The starting design is an 87-residue helical minibinder against a head decoration protein from Mesorhizobium.

Target: MTDFVRTFRPNGDDGERVPLDQVGLLATPQIEVVSATAYALTKDHHGKILDFTAASAVTLTVPAGLPSDFICGISQGGAGQVTLTASGVTIGEPDDQLSTAAQFVLLTLMAFSADIFRLYGRTA

Starting design: NNHSFNEELEFFLYQKLKTKAKKLFKFFLEEFKKNFDGEPSEEDFEEFREDFMEDLREIFERHGLDFVDMEELERELRQVLEEFLAQ

The two are predicted to dock like this:
């Protein structure tokens, strides 16, 4: 009997199935607007895009203890360049560039394991 | 840098989706094993992975998610299954 393990089947009635898109597979990321120039990630930022609107330079701290599958988008919405700062973690980037390259850049920060991250996108 | 915002957004969305799909797949592997009458064979697990992948393909096509790298995702799900079976 495979009724329970088929909860990802969109057209299954018997055994009560929940389609994969109803369990958050395709959930639209929430956008959190941040006007501060100093900010720190928490576990509640997982899966969100943070849109930084400050006109002055922004420091975003990446602390230890975030989930080992953490992912977050970092958008420079304002004129202030956003720079990521590691606090007890490793952030890998091919050129050791941890800042947004321009306004309206969207960077992706993702964990590969506990406290080990990589940063992707247009960095400077 | 030669990426556009649209490429950056699609990359973020794909990575988020891939992370969630792998987590769901691992959860359903545990449930499949738990609810199976007896011990599933490696063939039973592979059939389950194929069904999961088929469902993902149908969902992504229905929602027009053409930025998803289905070959990479399938390789990563095979890795999840291999690790699951090795424990």
């Amino acid at each position: 009997m495979t009724d329970f393990v088929r909860t990802f089947r969109p057209n299954g009635d018997d055994g009560e199935r929940v389609p994969l898109d109803q369990v958050g597979l395709l959930a639209t990321p929430q956008i959190e607007v941040v006007s501060a120039t100093a900010y720190a990630l928490t576990k509640d930022h997982h899966g969100k895009i943070l849109d930084f609107t400050a006109a002055s330079a922004v420091t975003l701290t990446v602390p230890a203890g975030l989930p080992s599958d953490f992912i977050c988008g970092i958008s420079q919405g304002g004129a202030g360049q956003v720079t990521l700062t590691a606090s007890g973690v490793t952030i890998g980037e091919p050129d050791d560039q941890l800042s947004t390259a321009a306004q309206f850049v969207l960077l992706t920060l993702m964990a590969f394991s506990a406290d080990i991250f990589r940063l992707y996108g247009r960095t400077a | 840098n030669n990426h556009s915002f649209n490429e950056e957004l699609e990359f973020f969305l794909y990575q988020k989706l891939k992370t969630k799909a792998k987590k769901l797949f691992k959860f359903f592997l545990e449930e499949f094993k738990k609810n199976f009458d007896g011990e599933p064979s490696e063939e039973d697990f592979e059939e389950f992975r194929e069904d999961f992948m088929e469902d993902l393909r149908e969902i992504f096509e229905r929602h027009g998610l053409d930025f998803v790298d289905m070959e990479e995702l399938e390789r990563e799900l095979r890795q999840v299954l291999e690790e699951f079976l090795a424990q």

The binder's first helix supplies most of the interface. Its F12 sits among target P29, I49, I71, C72, G73 and T108, with E8 reaching target R122 on one side and K23 pairing with target D69 on the other. The second helix touches target F8, L20 and L26. All structures and binding outcomes here are computed predictions, and none has been measured in an assay.

## Variant 1: N1D+F12N

Binder N1 grazes target R122, while F12 fills the largely nonpolar patch around target I49 and I71. After N1D+F12N, the predicted affinity is far lower. The variant has no reliable placement on the target. Putting a small polar amide where the ring sat is the likelier cause, though N1D is not tested alone.

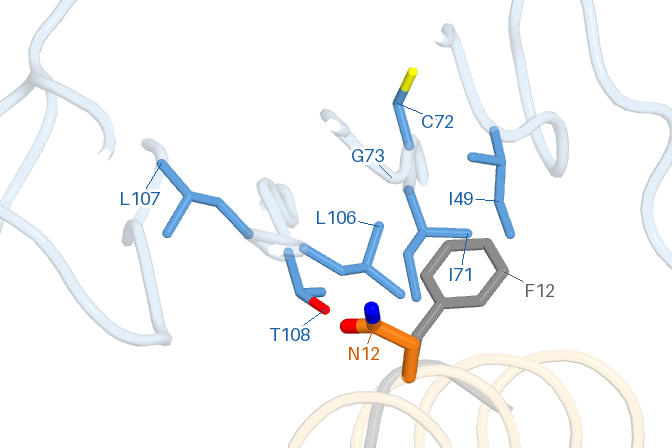
F12N, laid onto the starting pose near target I49, I71 and T108, with the old side chain gray, the new one orange and target residues blue. Each close-up shows one of several predicted models, with close polar atoms joined by dashes; a bond that most other predictions lack is treated as absent in the text.

## Variant 2: H3E+D55W

Binder H3 brushes target R122, and D55, in the second helix, has no lasting contact. H3E+D55W is expected to weaken binding greatly. Neither new residue holds the target, the binder shifts, and its E8 loses the salt bridge and hydrogen bond to target R122. Either the added charge or the bulky tryptophan could be responsible.

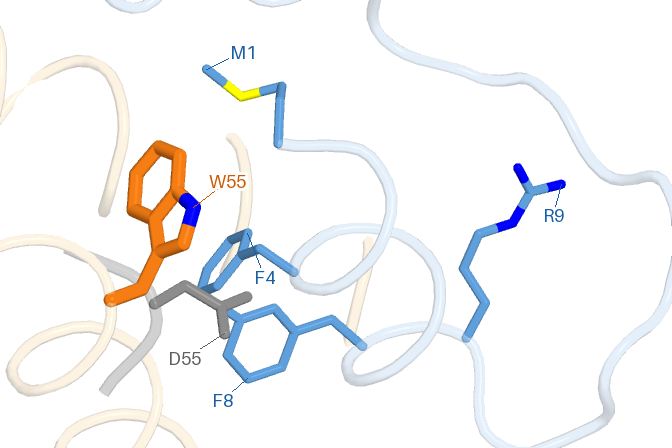
D55W beside target F4, F8 and R9.

## Variant 3: K23R+F52Y

Binder K23 forms a salt bridge with target D69, while F52 makes no stable contact. I'd call K23R+F52Y a predicted winner for binding, and it becomes the current lead. R23 keeps the bridge and also rests against and hydrogen-bonds to target H46, while Y52 meets target F8. Arginine's broad guanidinium group plausibly serves two partners at once, but either change may supply the gain.

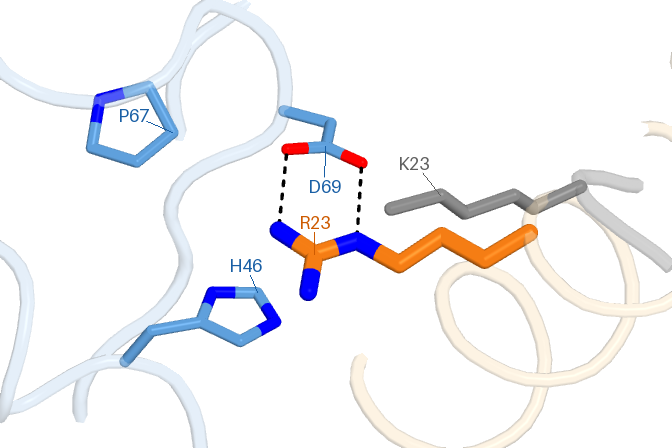
K23R with target H46, P67 and D69.

## Variant 4: F12I+Y52F

Binder F12 occupies the patch around target I71, and Y52 leans on target F8. With F12I+Y52F, the modelled affinity drops sharply, and no dependable pose emerges. Since the starting design docks with F52, suspicion falls on F12I. Isoleucine is hydrophobic, but probably cannot cover the same surface as a flat ring.

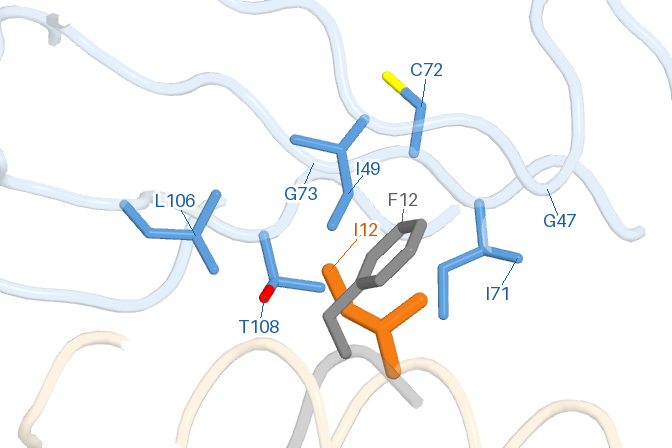
F12I among target I49, I71, G73 and T108.

## Variant 5: Q15W+E31M

Binder Q15 lies against target I71 and M110, while E31 has no regular partner. Q15W+E31M is expected to weaken binding severely. W15 touches the same residues as glutamine, and M31 stays unengaged. The contacts do not explain so large a loss.

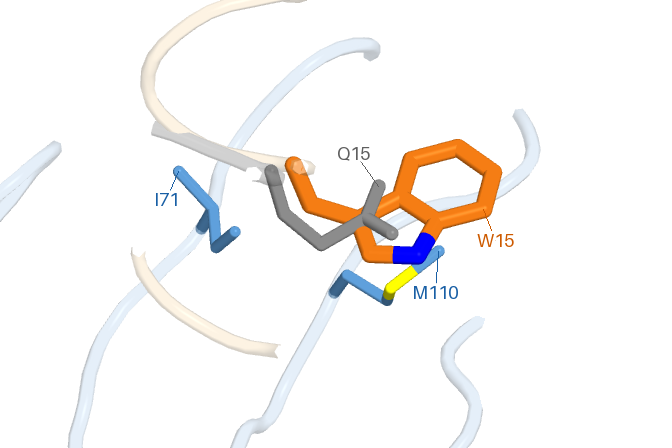
Q15W with target I71 and M110.

## Variant 6: L13G+Q15R

Binder L13 rests on target P29, and Q15 on target I71 and M110. I'd call L13G+Q15R a heavy loser in predicted binding. No trustworthy complex is found. Glycine removes a nonpolar contact and may loosen the helix beside binder F12, while arginine brings charge to a nonpolar surface. Either could be to blame.

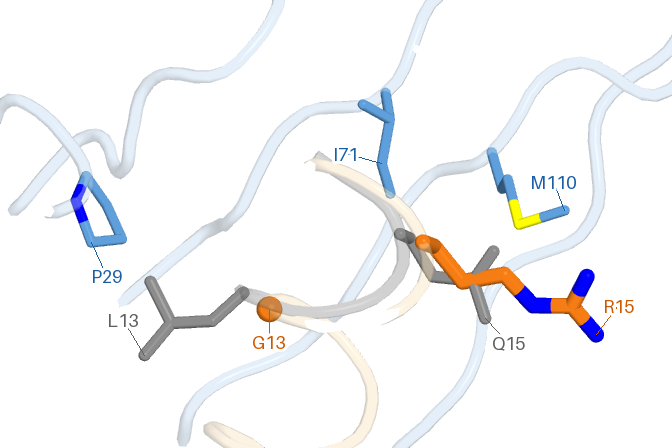
L13G+Q15R near target P29, I71 and M110.

## Variant 7: R23T+D55G

Binder R23 engages target H46 and D69. In the current lead, D55 touches target V5 and holds target R6 through a salt bridge and a backbone hydrogen bond. After R23T+D55G, the computed affinity is lower. T23 only skims target D69, and G55 holds nothing. Losing both charge pairs is a likely reason, though their shares cannot be separated.

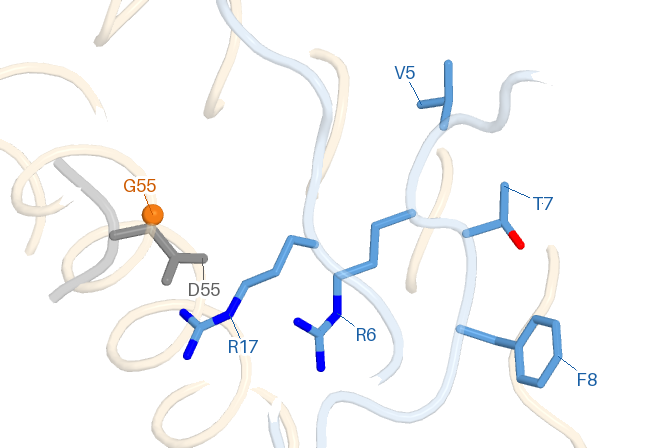
D55G beside target V5, R6 and T7.

## Variant 8: F5H+T19I

Binder F5 lies on target L106, and T19 on target D69. F5H+T19I is expected to leave binding about as it is, so the lead stands. H5 gives up target L106 and just grazes R122, while I19 adds target I71. Both changes may be mild, or a gain may offset a loss.

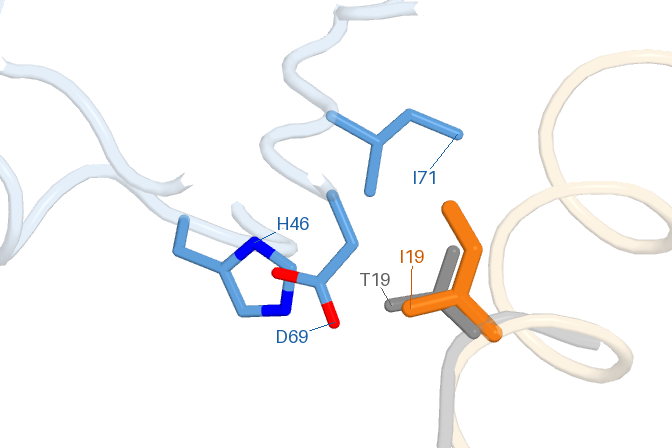
T19I with target H46, D69 and I71.

## Variant 9: E8I+T19I

Binder E8 hydrogen-bonds to the backbone of target L106 and R122 and pairs with R122's charge. T19 touches target D69. I'd call E8I+T19I a major loser for predicted binding. I8 retains only nonpolar contact with target L106, which binder F5 and L9 now leave. T19I was tolerated in the previous variant, so the lost polar network is the probable cause.

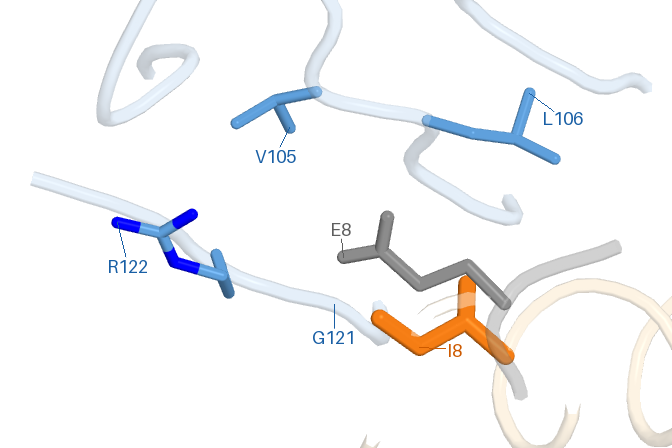
E8I beside target L106, G121 and R122.

## Variant 10: K16L+T19V

Binder K16 touches target P29 and G47 and hydrogen-bonds to the backbone of target A27, while T19 meets target D69. After K16L+T19V, the predicted affinity is higher, making this the current lead. L16 settles on target G47 and I71, and V19 stays against D69. Binder K20 now bonds to the backbone of target G24 and A27, releasing that of V23. Leucine may extend the hydrophobic patch while K20 takes over the polar role, but V19 could contribute too.

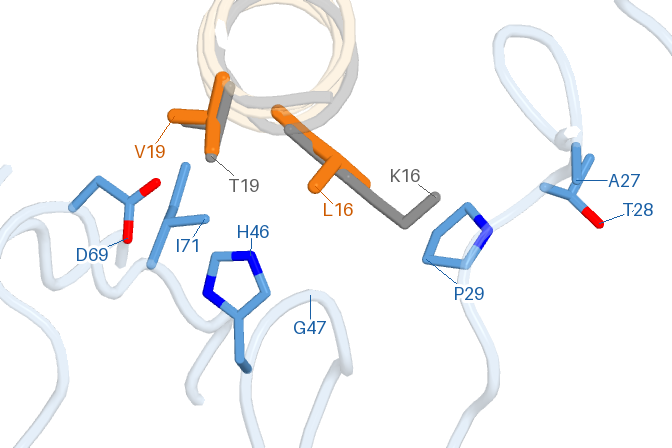
K16L+T19V with target A27, G47, D69 and I71.

## Variant 11: L24I+F27Q

Binder L24 sits against target V23 and L25, and F27 has no persistent contact. L24I+F27Q is expected to make little difference to binding, and is not kept. I24 preserves both partners, and Q27 stays unengaged. This nonpolar spot seems to accept either branched shape.

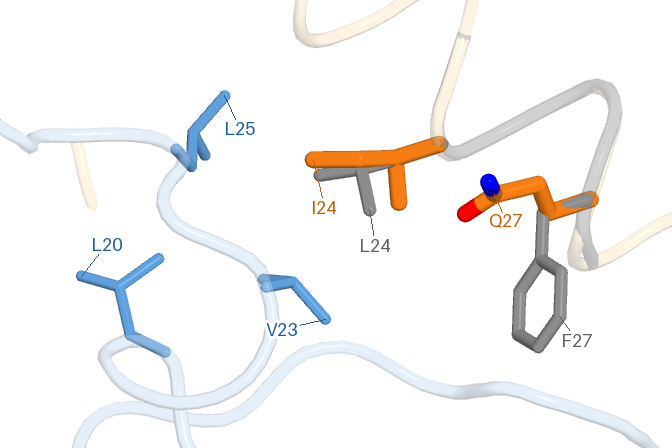
L24I+F27Q near target L20, V23 and L25.

## Variant 12: L24I+R62K

Binder L24 touches target V23 and L25, while R62, in the second helix, meets target M1 and pairs with target D3. I'd call L24I+R62K roughly neutral for predicted binding, leaving the lead in place. I24 again keeps its partners. K62 loses target M1 but retains the salt bridge, suggesting that either positive residue serves here.

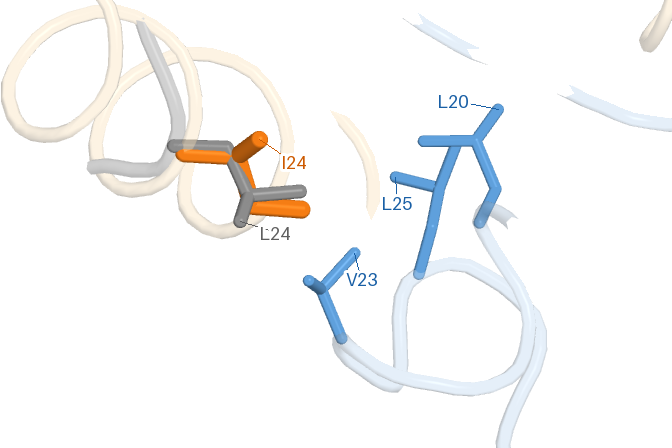
L24I with target L20, V23 and L25.

## Variant 13: K20Y+F60L

Binder K20 bonds to the backbone of target G24 and A27 and lies along L25. F60 makes glancing contact with target L25 and L26. With K20Y+F60L, the modelled affinity falls. Y20 rests on target G24 and L25 without the hydrogen bonds, and L60 grazes only L26. Lysine's flexible, amine-tipped chain probably suits this loop's backbone better, though F60L may also cost something.

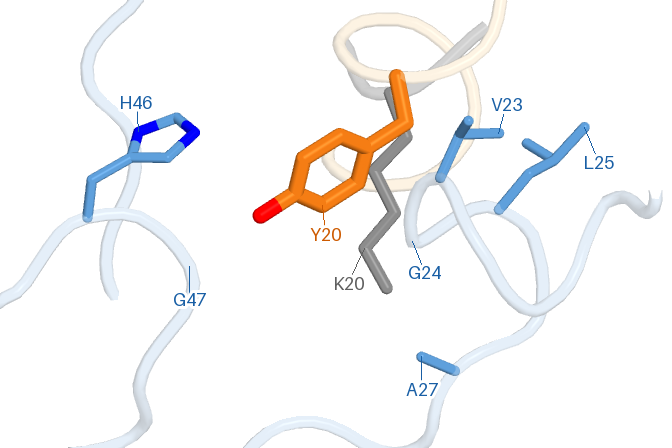
K20Y beside target G24, L25 and A27.

## Variant 14: E31D+I59V

Binder E31 has no settled partner, and I59 touches target D3 and L20. E31D+I59V is expected to leave binding much the same, and is not carried forward. D31 brushes target V5 and R6, while V59 meets target L26 instead of its former partners. Trading one nonpolar contact for another may be enough.

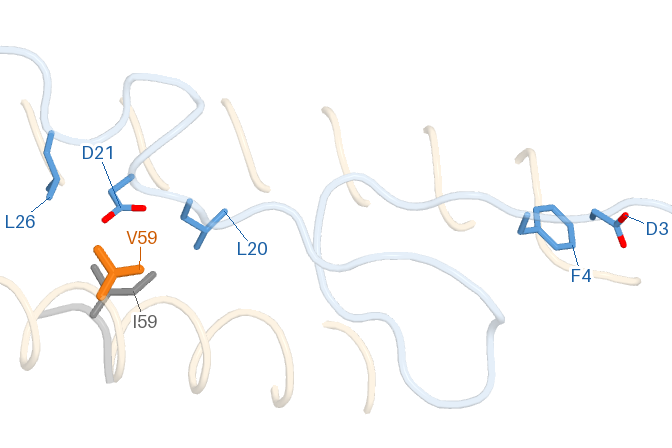
I59V near target D3, L20 and L26.

## Variant 15: Q15F+I59N

Binder Q15 rests on target M110, and I59 on target D3 and L20. I'd call Q15F+I59N a loser for computed binding. F15 gains no new partner, N59 keeps only target L20, and binder F28 leaves target T7 and V18. A polar amide may suit target L20 poorly, but every variant replacing Q15 has also scored below its lead, so the cause remains open.

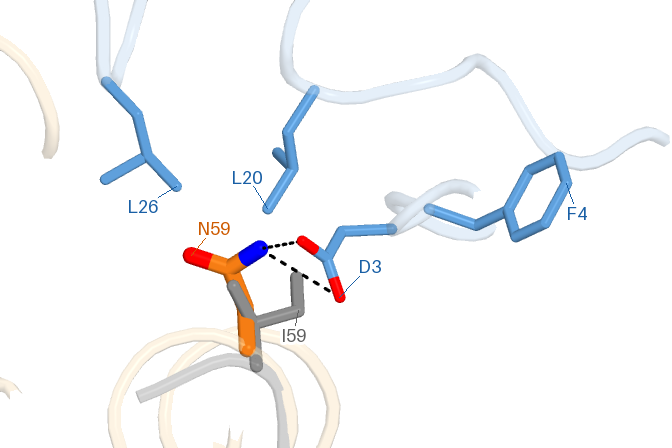
I59N near target D3, L20 and L26.

## Variant 16: L17V+R23M

Binder L17 lies against target L25, and R23 holds target H46 and D69. After L17V+R23M, the predicted affinity is lower. The shorter V17 hardly reaches target L25, and M23 loses both partners. As with threonine at 23, the missing positive charge is a plausible reason, although L17V may share the cost.

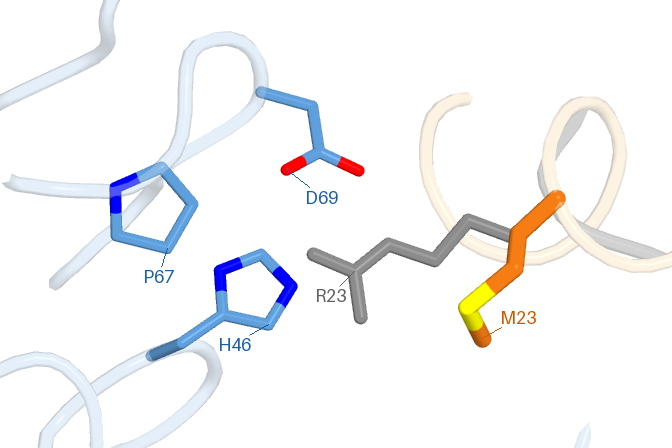
R23M with target H46, P67 and D69.

## What the target wants

The best design is variant 10, which carries K16L+T19V+K23R+F52Y and is predicted to bind better than the start, with a confidently modelled interface.

Final design: NNHSFNEELEFFLYQLLKVKAKRLFKFFLEEFKKNFDGEPSEEDFEEFREDYMEDLREIFERHGLDFVDMEELERELRQVLEEFLAQ

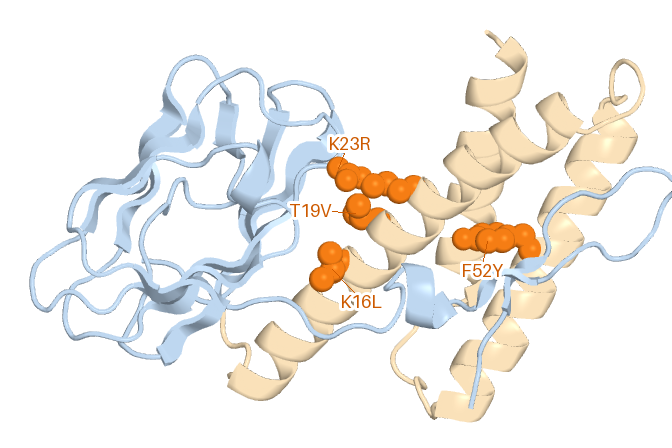
The final complex, with the target pale blue, the binder pale orange and the changed side chains as orange spheres.

Because changes came in pairs, the preferences at single positions are inferences. The predictions favor a first helix with phenylalanine at 12, over target I49 and I71, flanked by leucines at 13, 16 and 17 and valine at 19. Around that hydrophobic center they favor well-placed polar groups: binder E8 for target R122 and the nearby backbone, K20 for the backbone of target G24 and A27, and R23 for target H46 and D69.

On the second helix, they favor keeping Y52, an aspartate at 55 facing target R6, a branched nonpolar residue at 59, and a positive charge at 62 facing target D3. Position 24 accepts leucine or isoleucine. The predictions argue against shrinking F12, putting glycine at 13, replacing Q15 with a bulkier residue, or stripping the charge from binder positions 8, 20, 23 and 55.